The target is a bacterial transcriptional regulator of the XRE family.

Target sequence: MHDYDIRSKIGLRIKELRAERGVSQEEFANLIGMSRSYFGEVETGKRNVAAVNLEKIAKGLGVSLAEFFDSEFFGE

Starting nanobody, numbered sequentially along its chain: QVQLQESGGGLVQAGGSLRLSCAASGRTVSITFAGWYRQAPGKERELVATIMIEDKTLYADSVRGRFTIARDNAKNTVYLQMNSLNPEDTAVYYCNAFVRADGSYRTTKYWGQGTQVTVSS

This is the structural model for those sequences.
């Protein structure tokens, strides 16, 4: 994981947290009022997510940004 | 330590209603996501209903219109109101909740031990 770029790490973390909560990609994008294509690109690491949108995603997942980044995906 | 306690299961006739409760104990500050899952004998556990941030909800197609999930934040309790029950709803129902405890910035996922719902025809 250390060799993956930050966009990919963020996408993997989002997917992990979303999957734990049992919500599909489409359902979650609708929940937070985000374009399905934009959210899909963020989750697959194809888009450099804007900080405001990352905060919206974390809020929708029910985690603070501190908890969002508290993962081995971002360690070392 | 946080624990989830389910209650409200039992035996009911088809067409009847039950209300399940899932109460979080301990140093709970908030429940951010919660859901009800069910598992019938020989089947995989399936999601029934989820309550999310700002009380937004999702339901499985098989229960939409019959079941209602709700949350009472003051009591740290999640409810599942089950109306118009049929025998196919017979299962063990488990609650699942993402809980933030006092003194923590983290949420932790907890599962209840399950409560049996049996619907007779």
């Amino acid at each position: 994981m250390h060799d993956y770029d930050i966009r990919s790490k963020i996408g993997l973390r989002i997917k992990e947290l979303r999957a734990e909560r049992g919500v599909s990609q489409e359902e979650f994008a609708n929940l937070i009022g985000m374009s399905r294509s934009y959210f899909g690109e963020v989750e697959t690491g194809k888009r450099n997510v804007a900080a405001v949108n990352l905060e919206k995603i974390a809020k929708g997942l029910g985690v603070s940004l501190a908890e969002f980044f508290d993962s081995e995906f971002f360690g070392e | 330590q946080v624990q989830l306690q389910e209650s409200g299961g039992g035996l009911v006739q088809a067409g009847g209603s039950l209300r399940l409760s899932c109460a979080a104990s301990g140093r709970t500050v908030s429940i951010t996501f919660a859901g009800w899952y069910r598992q019938a004998p020989g089947k995989e556990r399936e999601l029934v209903a989820t309550i999310m941030i700002e009380d937004k909800t999702l339901y499985a197609d098989s229960v939409r219109g019959r079941f209602t999930i709700a949350r009472d934040n003051a009591k740290n309790t999640v409810y599942l109101q089950m109306n118009s029950l049929n025998p196919e709803d017979t299962a063990v129902y488990y609650c699942n909740a993402f809980v933030r405890a006092d003194g923590s910035y983290r949420t932790t996922k907890y599962w209840g031990q399950g409560t049996q719902v049996t619907v007779s025809s």

Every structure and binding outcome here comes from computation rather than experiment.

In the starting binder, our first reference, F33 in CDR1 rests against target R21, G60 and L61. In CDR2, M52 touches target V23 and L31, while K56 contacts L31 and hydrogen-bonds to its backbone. What's the binding verdict on F33Y, M52I and K56N together?

Prediction: Favorable, with stronger binding expected, and this design becomes the reference. Y33 keeps target R21 and L61, I52 touches L31 and G60, and N56 preserves the lysine's contacts. Binder T32 and Y37 gain hydrogen bonds to the backbone of target G62 and R21, respectively, while binder I53 loses G62 and L58 loses V23. The new bonds may explain the gain, but no single change can be credited.

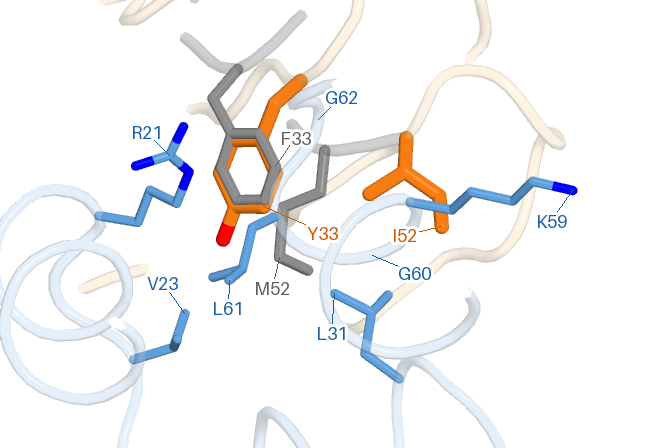
F33Y and M52I near target R21, L31, G60 and L61, with old side chains gray, new ones orange and target residues blue. In every panel, a dashed line is a polar contact in that particular model; the discussion ignores those that don't recur across predictions.

Binder Y33 lies against target R21 and L61, while R100 in CDR3 only grazes target G62, V63 and S64. Would Y33L with R100F leave the nanobody binding any differently from the reference?

Prediction: Yes, far more weakly, and no reliable bound arrangement emerges. Losing the ring at position 33 is a plausible cause, though either change could contribute.

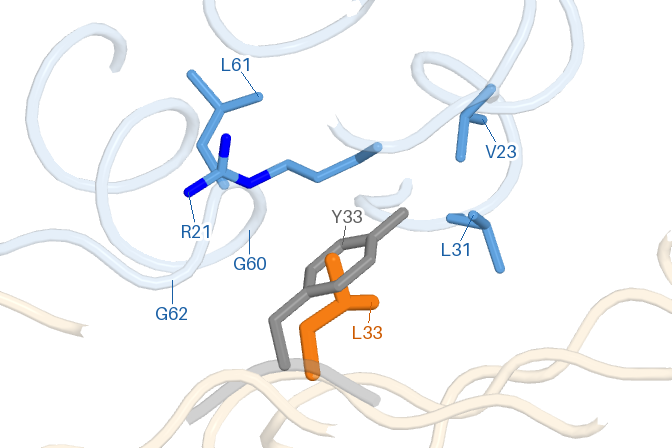
Y33L beside target R21, G60 and L61.

What does Y33I alone do to binding, replacing the ring that meets target R21 and L61?

Prediction: It weakens modelled binding sharply, leaving no convincing placement on the target. A branched aliphatic side chain probably cannot replace the broad, flat surface of an aromatic ring here.

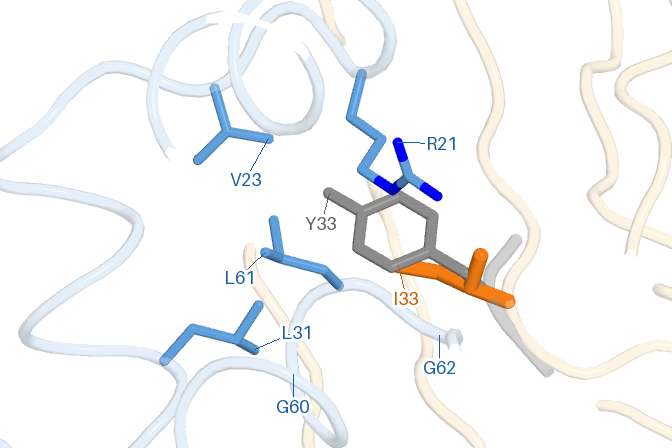
Y33I beside target R21, G60 and L61.

In CDR2, T50 skims target L31, and I52 sits against target L31 and G60. How would you characterize the impact of T50P and I52L on the bound state?

Prediction: The computed bound state is destabilized. L52 retains both contacts, and binder P50 and L58 now press against target L31, so the contacts don't explain the decline. Proline may strain the backbone, or leucine may fit less well.

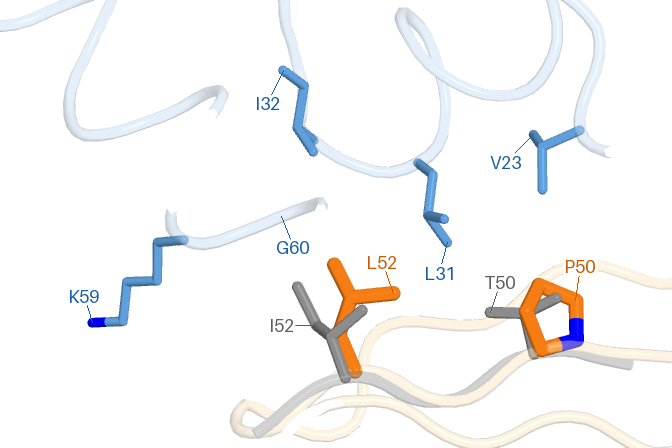
T50P and I52L near target V23, L31 and G60.

Binder N56 touches target L31 and hydrogen-bonds to its backbone. Hypothetically, would N56I make this nanobody worse at binding or better?

Prediction: Worse. I56 makes only glancing contact with target L31, and its side chain cannot hydrogen-bond. This spot beside the target backbone seems to suit a polar residue.

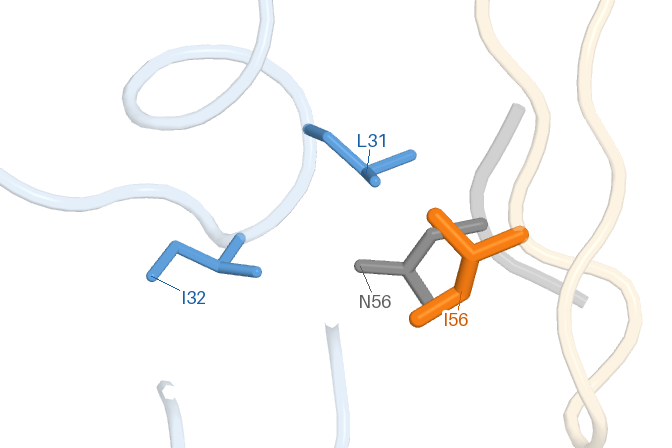
N56I beside target L31 and I32.

T57 in CDR2 hardly reaches target L31, whereas F98 in CDR3 leans on target E20 and R21. How would T57N and F98H change the interaction?

Prediction: They would be expected to weaken it greatly, and the model finds no dependable complex. The smaller, more polar histidine may cover the carbon stretches of target E20 and R21 poorly, but its effect cannot be separated from that of T57N.

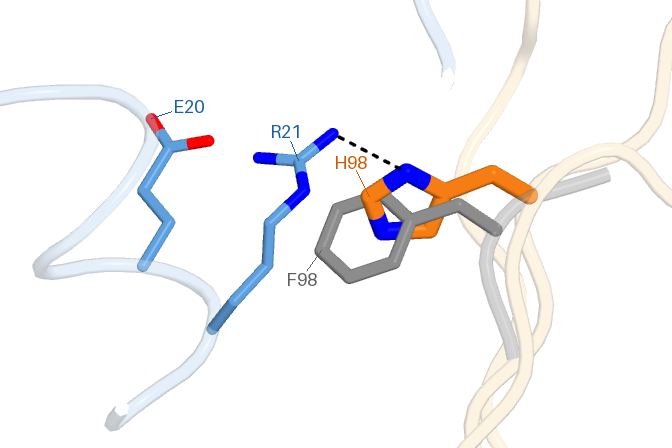
F98H beside target E20 and R21.

In CDR1, T32 contacts target G62 and hydrogen-bonds to its backbone, while Y33 meets target R21 and L61. What's the verdict on T32V with Y33V?

Prediction: Unfavorable, with much weaker binding expected and no trustworthy docking. Valine mimics threonine's shape but lacks its hydroxyl. Given the Y33I result, losing the neighboring ring may be damaging enough by itself.

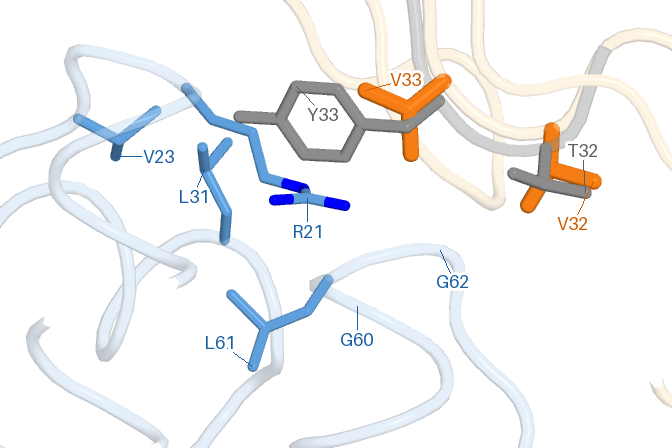
T32V and Y33V near target R21, L61 and G62.

Binder I52 contacts target L31 and G60, and binder N56 hydrogen-bonds to the L31 backbone. Would I52T and N56S leave binding any different from the reference?

Prediction: No, essentially no different, so the reference stays. Both new residues touch target L31, the hydrogen bond disappears, and binder Y33 takes over contact with target G60. That bond therefore seems dispensable in this setting, and its loss may not fully explain N56I.

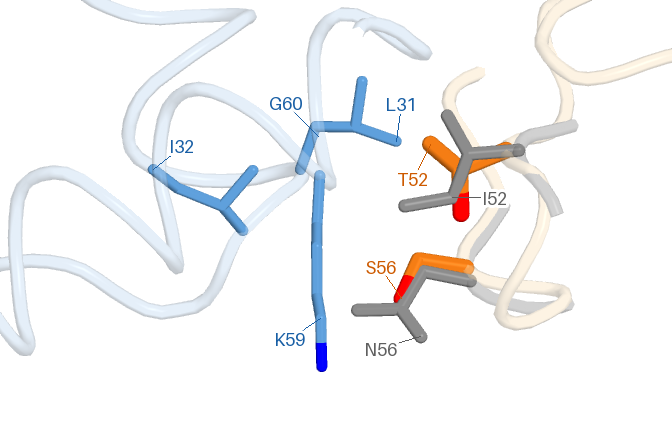
I52T and N56S near target L31, I32 and G60.

L58 in CDR2 touches target E27. Y105 in CDR3 lies across target A66 and E67, hydrogen-bonding to D70 and the S64 backbone. What do L58Y and Y105P do to binding?

Prediction: They weaken computed binding. Y58 spreads over target E27, N30 and L31, and binder T50 also gains L31, but P105 merely brushes target S64 and E67. Losing Y105's ring and hydrogen bonds probably outweighs the added contacts.

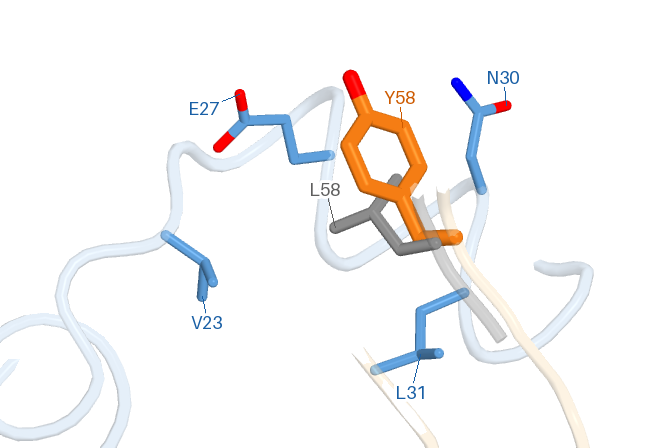
L58Y beside target E27, N30 and L31.

V29 in CDR1 has no lasting contact with the target. How would you characterize the impact of V29I on the bound state?

Prediction: The modelled bound state is stabilized, and V29I joins the reference. I29 has no consistent target contact either, so contacts don't explain the gain. Its extra carbon might help support the loop carrying binder T32 and Y33.

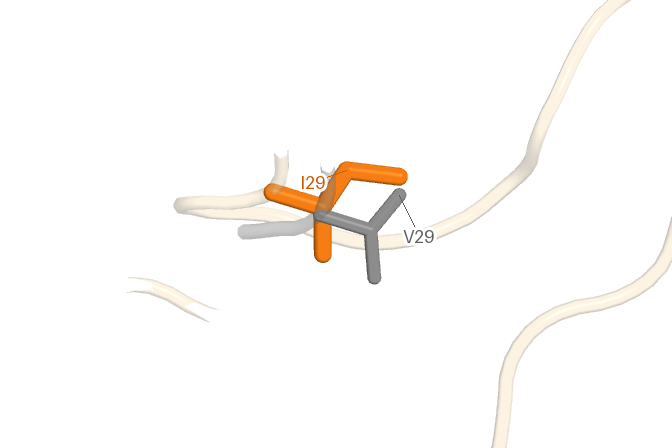
V29I, with no target residue close enough to draw.

In CDR3, F98 meets target E20 and R21, Y105 engages target S64, A66, E67 and D70, and K109 forms a salt bridge with target E20. Would F98Y, Y105L and K109R make the binder worse or better?

Prediction: Far worse, with no credible bound position. Leucine removes the ring and hydroxyl at position 105, while position 98 must accommodate a new hydroxyl. Either could hurt, as could the bulkier arginine.

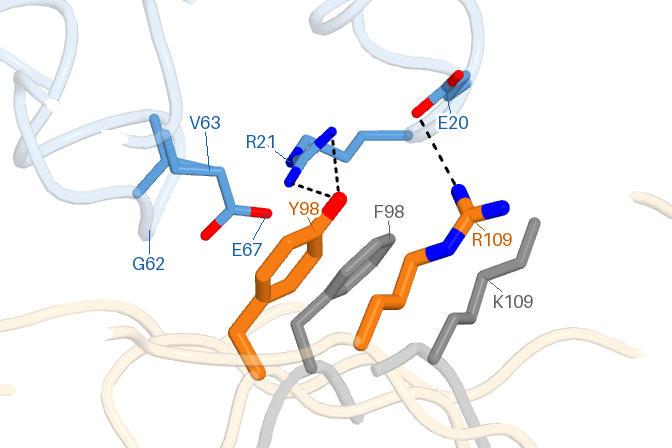
F98Y and K109R near target E20, R21 and E67.

Binder R100 only grazes target G62, V63 and S64, while binder K109 pairs with the charge of target E20. How would R100Y and K109R change the interaction?

Prediction: They would weaken it greatly in the model. Y100 hydrogen-bonds to target E67 and the S64 backbone, and binder R106 gains contact with E67. However, binder Y105 loses its S64 bond and E54 leaves target K59. R109 touches target E20 and bonds to its backbone without the salt bridge. The new contacts may be poor substitutes for those lost.

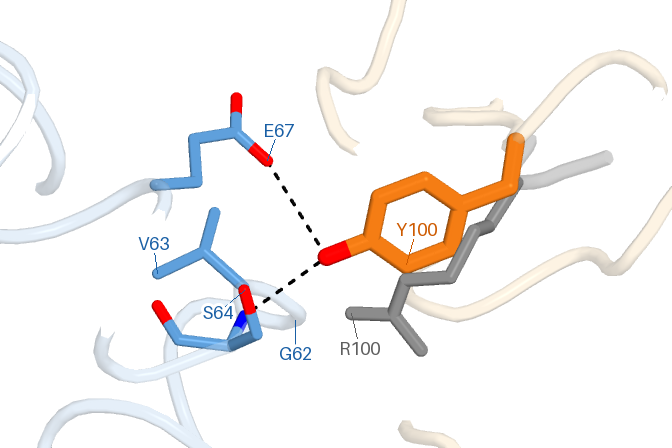
R100Y beside target G62, V63, S64 and E67.

In the current reference, binder L58 rests on target E27 and L31. What does L58H do to binding?

Prediction: It weakens computed binding severely. The nanobody docks differently, and H58 has no persistent target contact. A polar ring probably fits this largely nonpolar patch less well than leucine.

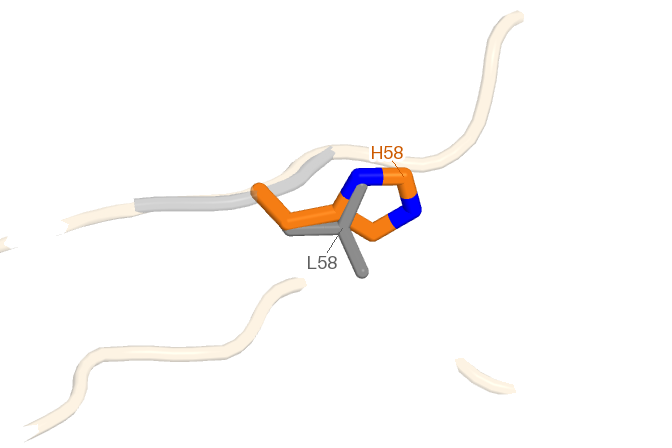
L58H, with the old binder laid onto the new pose and no target residue close enough to draw.

Neither I53 in CDR2 nor V99 in CDR3 keeps regular contact with the target. How would you characterize the impact of I53E and V99I on the bound state?

Prediction: The modelled bound state is about the same, and the reference stays. Neither new residue engages the target, which may be why the pair is tolerated.

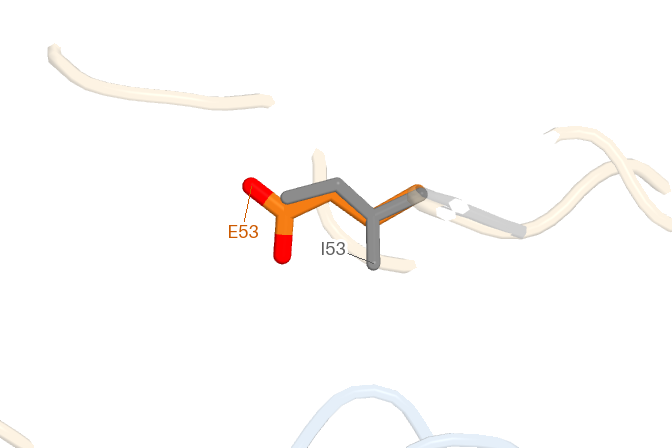
I53E, with no target residue close enough to draw.

Like binder I53, D55 in CDR2 lacks a stable target contact. Hypothetically, would I53E with D55G make the binder worse or better?

Prediction: Better, and both changes enter the reference. Neither residue gains a contact that would explain this. The previous design hints that D55G matters more, perhaps because glycine eases the CDR2 turn, but it is not tested alone.

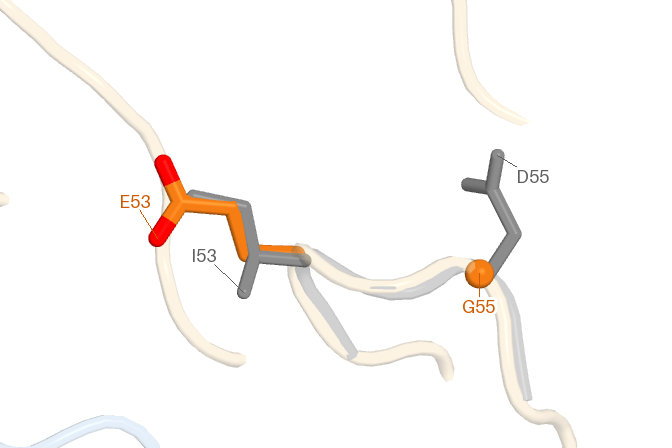
I53E and D55G, with no target residue close enough to draw.

Binder I52 now touches target G60, and binder L58 covers target V23, E27 and L31. T107 in CDR3 hydrogen-bonds to target E67 through both backbone and side chain. What's the verdict on I52F, L58K and T107V?

Prediction: Unfavorable, with far weaker binding expected and no well-defined complex. Added bulk at 52, a charge at 58 and a lost hydroxyl at 107 could each contribute.

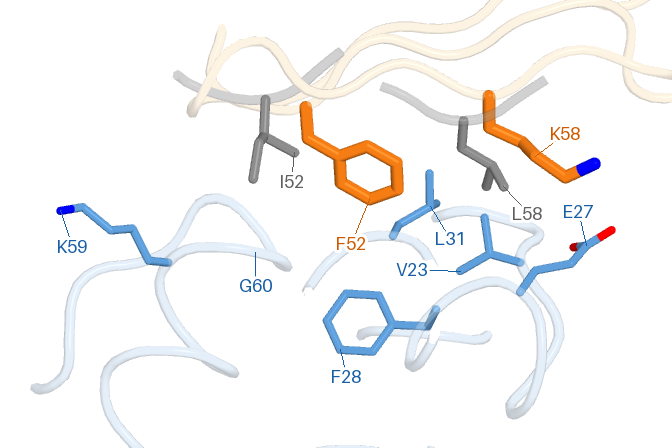
I52F and L58K near target V23, E27, L31 and G60.

The best design overall carries V29I, F33Y, M52I, I53E, D55G and K56N. It has a confidently modelled interface and is predicted to bind far better than the start.

Final sequence: QVQLQESGGGLVQAGGSLRLSCAASGRTISITYAGWYRQAPGKERELVATIIEEGNTLYADSVRGRFTIARDNAKNTVYLQMNSLNPEDTAVYYCNAFVRADGSYRTTKYWGQGTQVTVSS

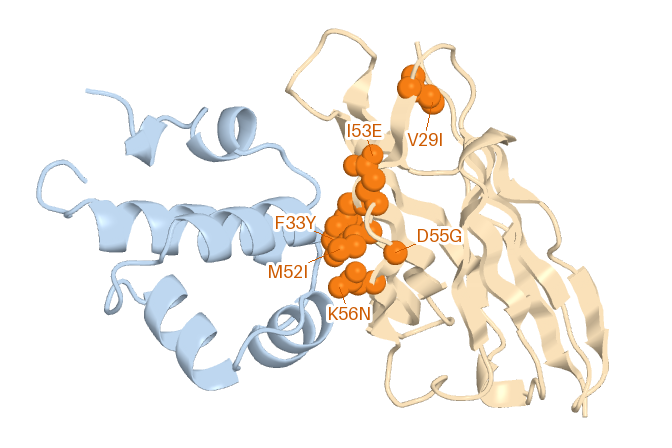
The final complex, with the target pale blue, the binder pale orange and side chains that differ from the start as orange spheres.

For this target, the predictions favor an aromatic ring at binder position 33 against target R21, G60 and L61, leucine at 58 against target V23, E27 and L31, and a polar residue at 56 beside target L31. Single changes support each of these preferences.

With less certainty, because the evidence comes from combined changes, they favor keeping binder F98 against target E20 and R21, K109 paired with target E20, Y105 reaching target D70, and a modestly sized side chain at 52. Hydrogen bonds from binder T32, framework Y37 and T107 to target G62, R21 and E67, respectively, round out the interface.

The predictions argue against aliphatic residues at binder position 33, isoleucine at 56 and histidine at 58, and against trading established CDR3 interactions for extra contacts. They also reward some loop changes that make no direct contact, namely V29I and the pairing of I53E with D55G.